Engineer: How does this starting nanobody sit on its target, an LCCL domain-containing protein from Spirochaetia?

Target: MRIKWILPILSVVALAACGPKPIDVQCTDSVQKIKTMTEGKNEFAVKCPAGCGQGSIWGTDIYTTDSSICKAALHAGVIKQDGGKVSVELLPGQDSYEGSERNGVTTSSWPSYGSSFKVK

Starting binder: QVQLQESGGGLVQAGGSLRLSCAVSGITVTTANMYWYRQAPGKQRELVAIIPSDGTTRYADSAKGRFTISRDNTKNTVYLQMDNLKPEDTAVYYCNAFRRNVHYWGQGTQVTVSS

Folding the sequences together gives this model.
């Protein structure tokens, strides 16, 4: 008599589909602009539209929180000009931010600012 | 070749005003991030104001409410209007252009504010 032990293969499947909905943002929106929509979380996702390249940004890899999120994501190479989902992580402020030109985007230098973010 | 030439510095009494100019050739000011820096004797160079290519200005705390950065695109020139000048504003003022990962510096113009 054979014992047929069939392990459930579906243990991983359906649960991966239910992440938090990204915040829909405009190309120039900053963390400060959307602060009330983040529910106080230090990490959240946004959905950037296509064609973002507008707005001001300060820094490289780590940006001031008044920088445009989607333009920072273009600069960091997290999205291309077709837009997409961007994960944002809030960080402490820094005493300086160095501007650079990457991926066709130019950022500005700034000395001290009270809060920062990075994108992934 | 890119060149930046500052002018408009000089001696002024406290409470007075000066307008600095930065004439730029070799690049178009609307395609660069344009900065004003200053350096007092024995101190580190400090940022005063920026006008990025998109035109959104920002100021250091020491300059807010007294200084205004602007540009005239037909003259390819950047300005720093300095009002209500104080002795602590005494410094050499430098124009800087940042474009394509390169910083270009002017020679500087002296501002001296007497009490």
């Amino acid at each position: 008599m054979r014992i047929k032990w069939i392990l459930p293969i579906l243990s991983v499947v359906a649960l991966a589909a239910c992440g938090p909905k990204p915040i829909d943002v405009q190309c120039t929106d900053s963390v400060q602009k959307i602060k009330t929509m983040t529910e106080g979380k230090n990490e959240f996702a946004v959905k950037c539209p296509a064609g973002c390249g507008q707005g001001s940004i300060w820094g490289t890899d780590i940006y001031t929180t008044d920088s445009s999120i989607c333009k920072a994501a273009l600069h960091a190479g997290v999205i291309k000009q077709d837009g997409g989902k961007v994960s944002v992580e809030l960080l402490p402020g820094q005493d300086s931010y160095e501007g650079s030109e990457r991926n066709g985007v130019t950022t500005s230098s700034w000395p001290s600012y009270g809060s920062s973010f990075k994108v992934k | 070749q890119v060149q930046l030439q500052e002018s408009g510095g000089g001696l002024v009494q406290a409470g007075g005003s000066l307008r600095l100019s930065c004439a730029v050739s070799g690049i178009t000011v609307t395609t660069a991030n344009m900065y004003w820096y200053r350096q007092a004797p024995g101190k580190q160079r400090e940022l005063v104001a920026i006008i990025p290519s998109d035109g959104t200005t920002r100021y250091a705390d020491s300059a807010k409410g007294r200084f205004t950065i602007s540009r005239d695109n037909t003259k390819n020139t950047v300005y720093l209007q300095m009002d209500n000048l104080k002795p602590e504003d005494t410094a050499v003022y430098y124009c800087n252009a940042f474009r394509r990962n390169v910083h270009y510096w002017g020679q500087g113009t002296q501002v001296t504010v007497s009490s």

Analyst: It sits mainly on loops. Its CDR1 meets target residues 107–109, CDR2 and framework Leu47 gather around target Trp110, and CDR3 lies along target residues 99–101. Numbering is sequential along each chain, with no antibody scheme. All structures and binding outcomes here are computed, not measured.

Engineer: Binder Arg58, in CDR2, packs against target Trp58 and Trp110 and forms a salt bridge with Asp66. Does Arg58Ile damage predicted binding?

Analyst: It does; predicted binding suffers badly, with no reliable pose. Isoleucine probably lacks the reach and charge this site needs.

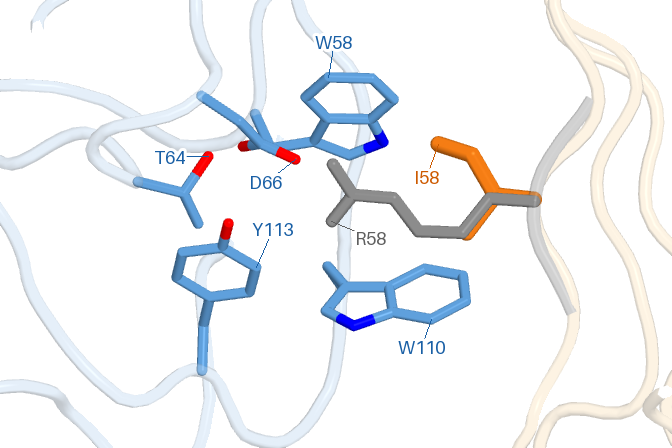
Arg58Ile overlaid on the earlier pose near target Trp58, Asp66 and Trp110, with the old side chain gray, the new one orange and target residues blue. Throughout, dashed lines are the polar contacts of just the one model drawn; the text goes by what most predictions agree on, which may be fewer bonds.

Engineer: Pro52, in CDR2, grazes target Ser108. Is Pro52Gly expected to increase affinity?

Analyst: No; a large decrease is expected, and the pose becomes uncertain. So light a contact hardly explains that; proline may hold the loop in shape.

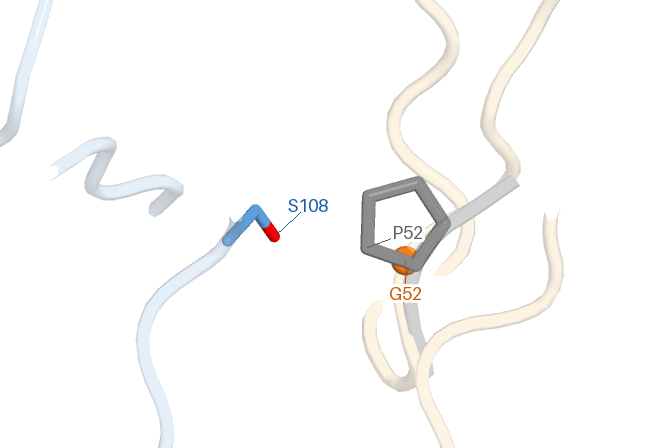
Pro52Gly beside target Ser108.

Engineer: Its neighbor Ser53 has no consistent target contact. Would Ser53Lys be expected to raise or lower binding?

Analyst: Raise it, most likely. Lysine hydrogen-bonds to target Thr106 and packs against it, apparently spanning a gap serine cannot. This variant becomes the best design so far.

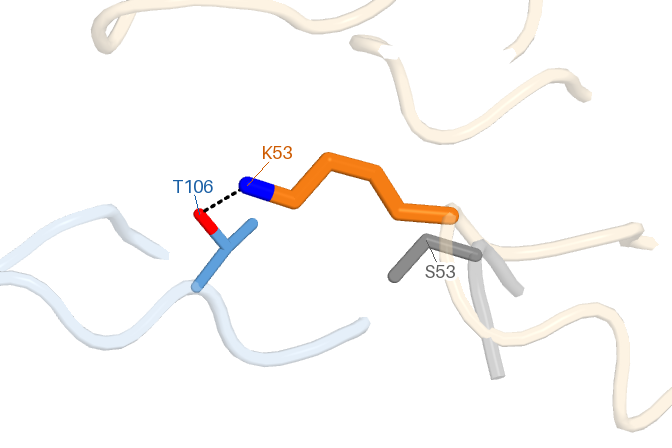
Ser53Lys beside target Thr106.

Engineer: Tyr59, in CDR2, only brushes target Trp110. Quick sanity check on Tyr59Leu: gain, loss, or wash?

Analyst: A predicted gain, and it carries forward. Leucine also just brushes Trp110, but binder Ile50 now packs against target Ser108, and binder Asp54 forms a salt bridge with target Lys71. The benefit may be indirect, through how CDR2 settles.

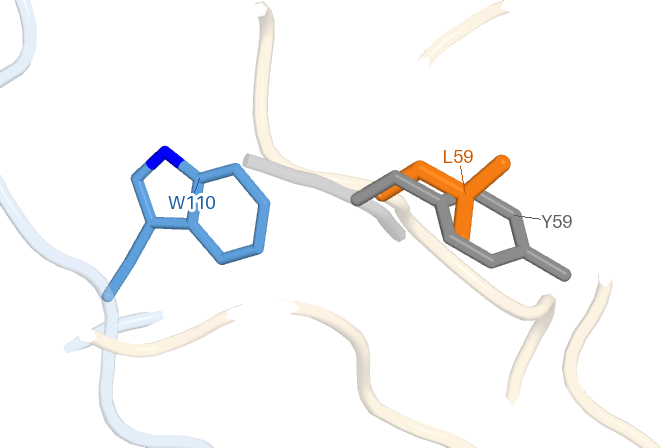
Tyr59Leu beside target Trp110.

Engineer: Would you expect Arg58Leu to help engagement, in place of arginine's contacts with the target's tryptophans and Asp66?

Analyst: No, it should hinder it severely; no convincing pose emerges. Hydrophobic bulk alone seems insufficient beside that aspartate.

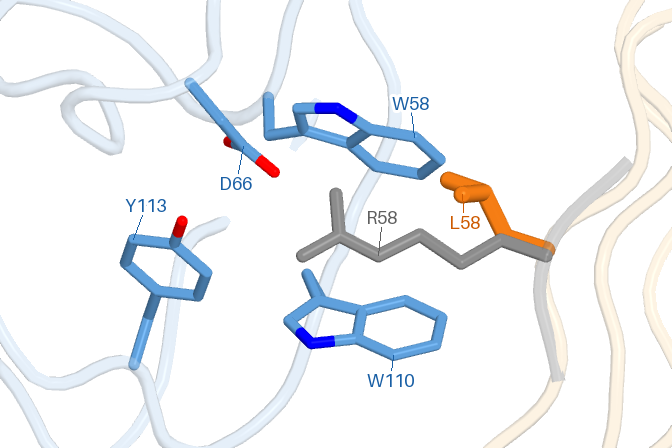
Arg58Leu overlaid on the earlier pose near target Trp58, Asp66 and Trp110.

Engineer: Asp54, in CDR2, now pairs with target Lys71. Assess whether Asp54His is predicted to damage binding.

Analyst: It is; modelled binding suffers. Histidine scarcely reaches Lys71, and losing the negative charge, hence the salt bridge, is the likely cost.

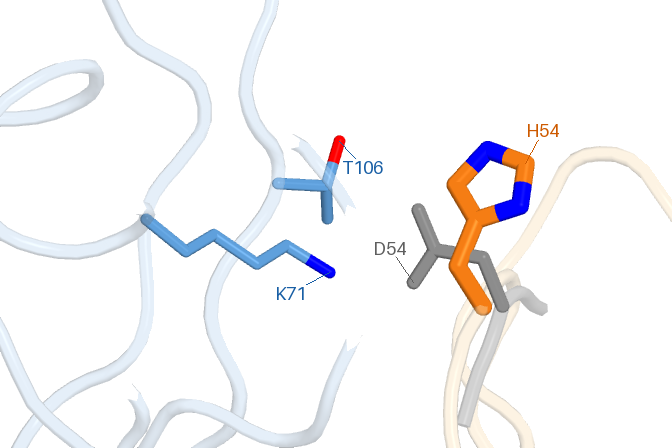
Asp54His near target Lys71 and Thr106.

Engineer: Is Arg58Lys expected to increase affinity, at the position touching target Trp58, Trp110 and Asp66?

Analyst: No; a large decrease is expected. Lysine keeps the packing and salt bridge, so the contacts don't explain it. Arginine's flat guanidinium group may stack on tryptophan and engage aspartate better.

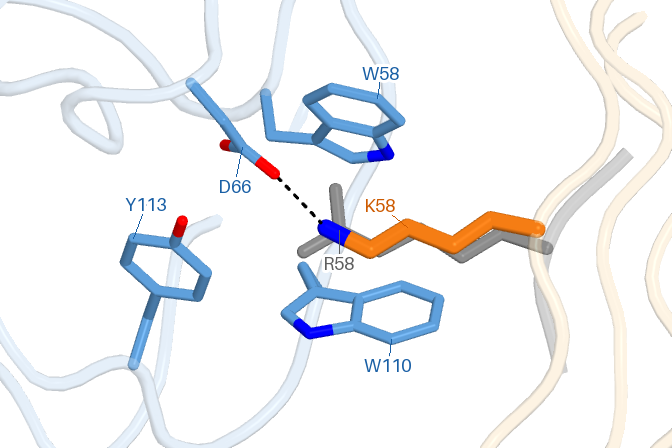
Arg58Lys among target Trp58, Asp66 and Trp110.

Engineer: Tyr35, in CDR1, packs against target Ser109 and hydrogen-bonds to its backbone. Against the best design so far, would Tyr35Phe be expected to raise or lower binding?

Analyst: Lower it sharply, most likely, leaving no dependable pose. Only the hydroxyl is removed, which suggests its hydrogen bond is important.

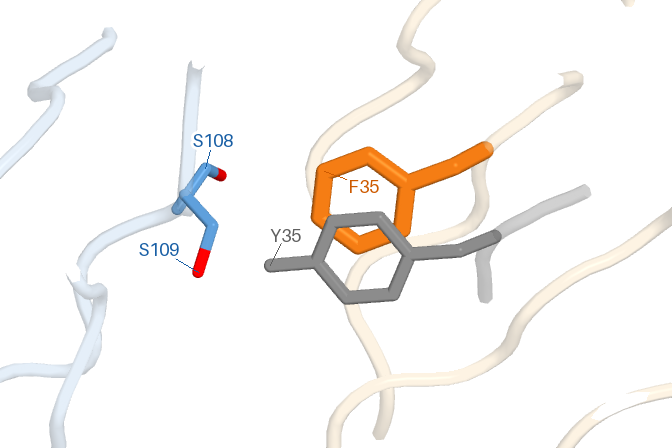
Tyr35Phe near target Ser108 and Ser109.

Engineer: Arg58Tyr puts a ring where arginine meets the target's tryptophans and Asp66. Gain, loss, or wash?

Analyst: A heavy predicted loss, with the placement unresolved. Tyrosine could stack, but it cannot form the salt bridge and may fit poorly.

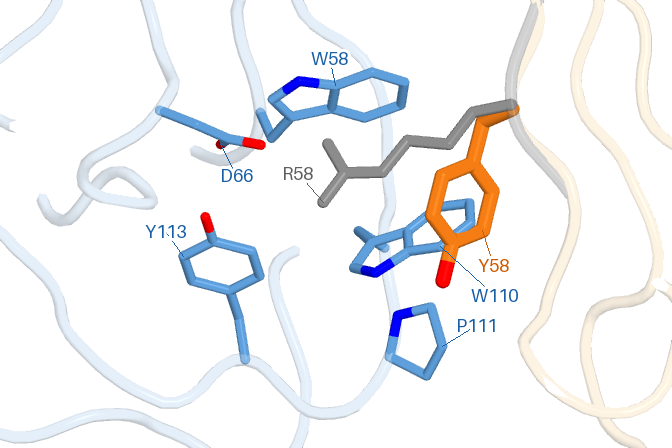
Arg58Tyr overlaid on the earlier pose near target Trp58, Asp66 and Trp110.

Engineer: Asn33, in CDR1, hydrogen-bonds to target Ser108 and the Thr107 backbone. Would you expect Asn33Trp to help?

Analyst: No, it should greatly hinder engagement, and the pose is unreliable. Tryptophan probably crowds a spot suited to a small polar amide.

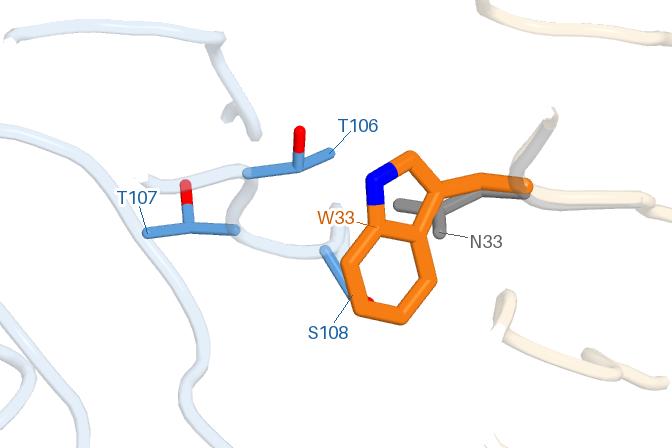
Asn33Trp overlaid on the earlier pose near target Thr106, Thr107 and Ser108.

Engineer: Phe98, in CDR3, rests on target Gly99, Ser100 and Thr106. Assess whether Phe98His damages modelled binding.

Analyst: It does; predicted binding drops. Histidine retains only Gly99, while binder Asp54 loses its salt bridge and binder Asn101 its packing on target Glu101. A smaller, more polar ring may support the surrounding interface less well.

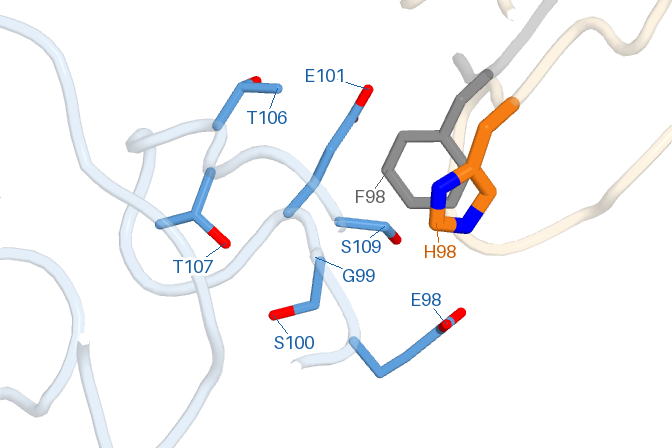
Phe98His near target Gly99, Ser100 and Thr106.

Engineer: Is Phe98Gly, removing the ring from that same target patch, expected to increase affinity?

Analyst: No; a large decrease is expected, without a credible pose. Glycine presumably leaves a gap and loosens CDR3.

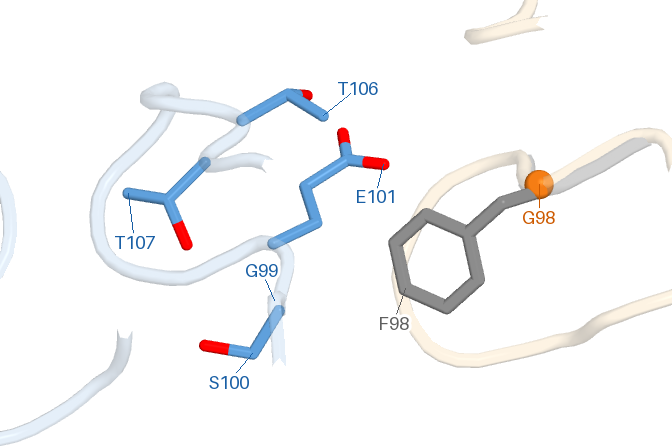
Phe98Gly overlaid on the earlier pose near target Gly99, Ser100 and Thr106.

Engineer: Binder Thr56, in CDR2, hydrogen-bonds to target Ser56. Is Thr56Asn predicted to raise or lower binding?

Analyst: Raise it, most likely, so it joins Ser53Lys and Tyr59Leu in the best design so far. The bond to Ser56 now comes from the binder's backbone. Asparagine may suit the loop's turn, though the contacts alone don't explain the gain.

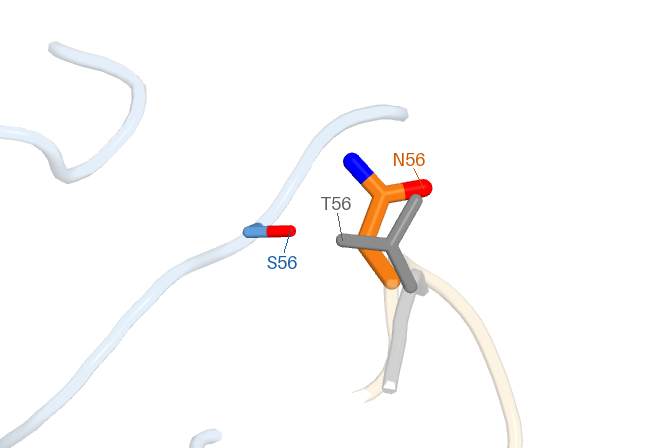
Thr56Asn beside target Ser56.

Engineer: Leu59 lightly touches target Trp110. Quick check on Leu59Val: gain, loss, or wash?

Analyst: A predicted wash, so leucine stays. Valine touches Trp110 just as lightly, and either aliphatic side chain seems adequate.

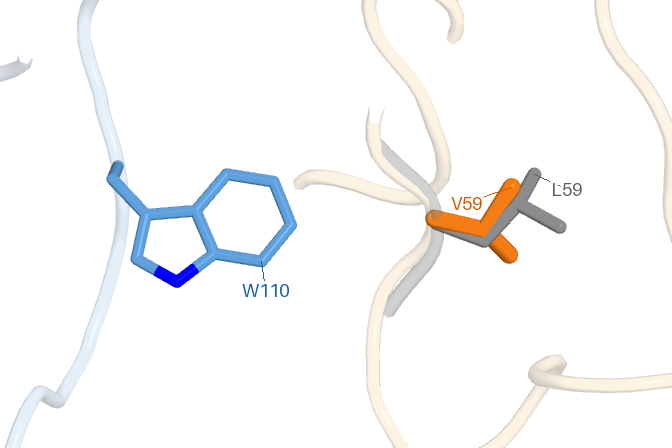
Leu59Val beside target Trp110.

Engineer: Would you expect Asn33Met to help, replacing the amide that bonds to target Thr107 and Ser108?

Analyst: No, it should hinder engagement badly, with no trustworthy pose. Methionine is flexible but cannot reproduce those hydrogen bonds, so bulk may not have been tryptophan's only problem.

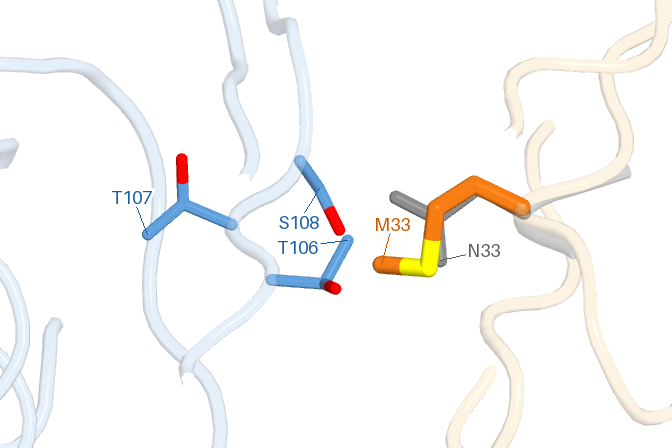
Asn33Met overlaid on the earlier pose near target Thr106, Thr107 and Ser108.

Engineer: Binder Asn101, in CDR3, packs against target Glu101 and hydrogen-bonds to its backbone. Does Asn101Ser damage predicted binding?

Analyst: It does; computed binding weakens. Serine makes only glancing contact with Glu101 and is probably too short for the bond.

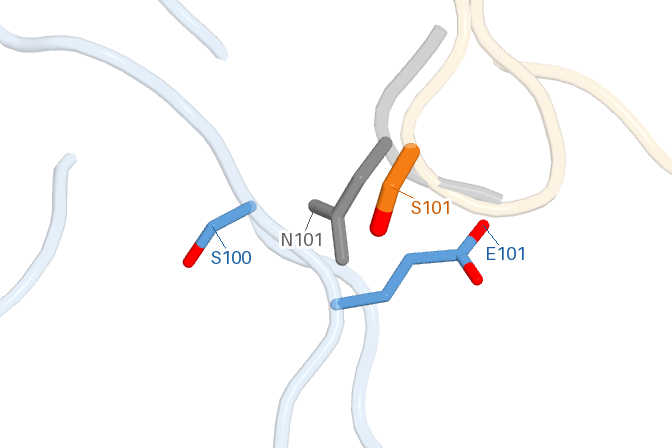
Asn101Ser near target Ser100 and Glu101.

Engineer: Is Asn101His expected to increase affinity at that same contact with target Glu101?

Analyst: No; a large decrease is expected. Histidine still packs there but loses the hydrogen bond, suggesting that the amide's precise geometry matters.

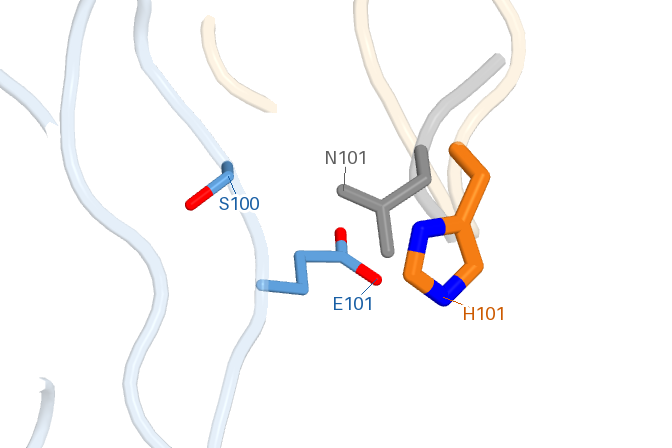
Asn101His near target Ser100 and Glu101.

Engineer: Would Tyr35Gly, removing the side chain that holds target Ser109, be expected to raise or lower binding?

Analyst: Lower it greatly, most likely. Glycine makes no lasting target contact, and binder Ile50 loses its packing on target Ser108. As with phenylalanine, the missing hydrogen bond probably contributes.

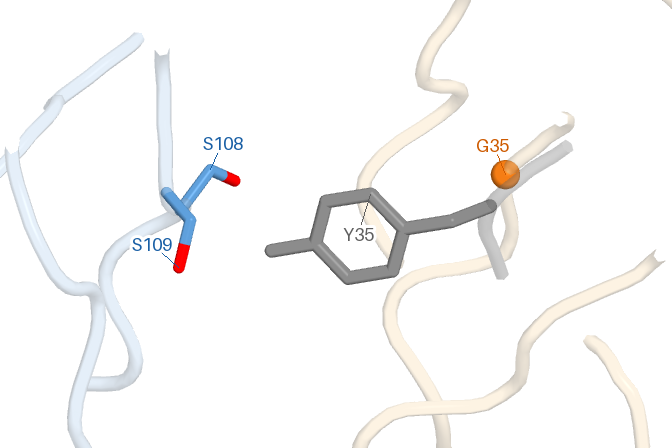
Tyr35Gly near target Ser108 and Ser109.

Engineer: With Thr56Asn in place, Arg58 still meets target Trp58, Trp110 and Asp66. Arg58Lys on this background: gain, loss, or wash?

Analyst: A large predicted loss again, although lysine keeps those contacts. Positive charge alone appears insufficient.

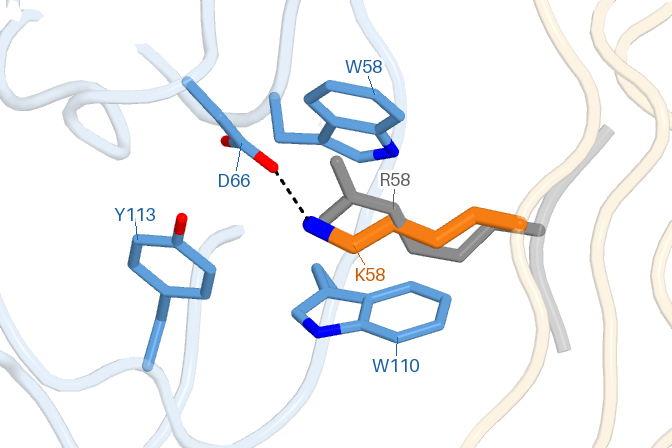
Arg58Lys in the Asn56 design, among target Trp58, Asp66 and Trp110.

Engineer: Which design comes out best overall?

Analyst: Ser53Lys + Thr56Asn + Tyr59Leu, predicted to bind far better than the start, with a confidently modelled interface.

Final binder: QVQLQESGGGLVQAGGSLRLSCAVSGITVTTANMYWYRQAPGKQRELVAIIPKDGNTRLADSAKGRFTISRDNTKNTVYLQMDNLKPEDTAVYYCNAFRRNVHYWGQGTQVTVSS

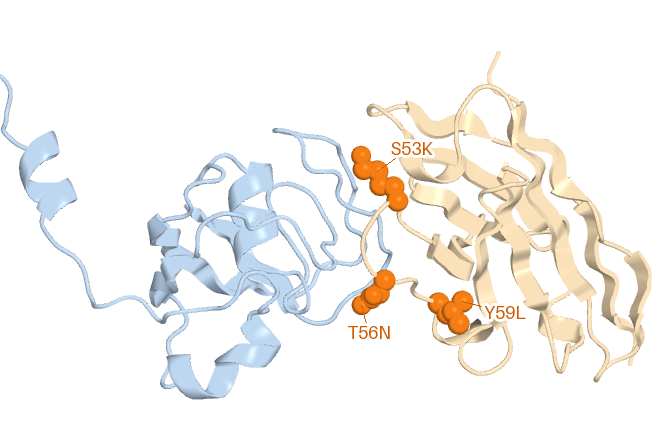
The final complex, with the target pale blue, the binder pale orange and the substituted side chains as orange spheres.

Engineer: What does this target want from a binder?

Analyst: The predictions favor arginine at binder position 58, against target Trp58, Trp110 and Asp66. Along the target's loops they favor precise hydrogen bonding: binder Asn33 to Thr107 and Ser108, binder Tyr35 to the Ser109 backbone, and binder Asn101 to the Glu101 backbone. Binder Phe98 supplies a broad nonpolar ring over target Gly99, Ser100 and Thr106. Binder Leu47 and Ile50 also pack against target Trp110, though neither is varied here.

The predicted gains all lie in CDR2: lysine at 53 reaching target Thr106, asparagine at 56, and leucine at 59, where valine does about as well. Binder Asp54 is best left acidic, facing target Lys71.

The predictions argue against glycine at binder positions 35, 52 and 98, against large hydrophobic residues at 33, and against serine or histidine at 101. Even conservative-looking substitutions, Arg58Lys and Tyr35Phe, are expected to be very costly.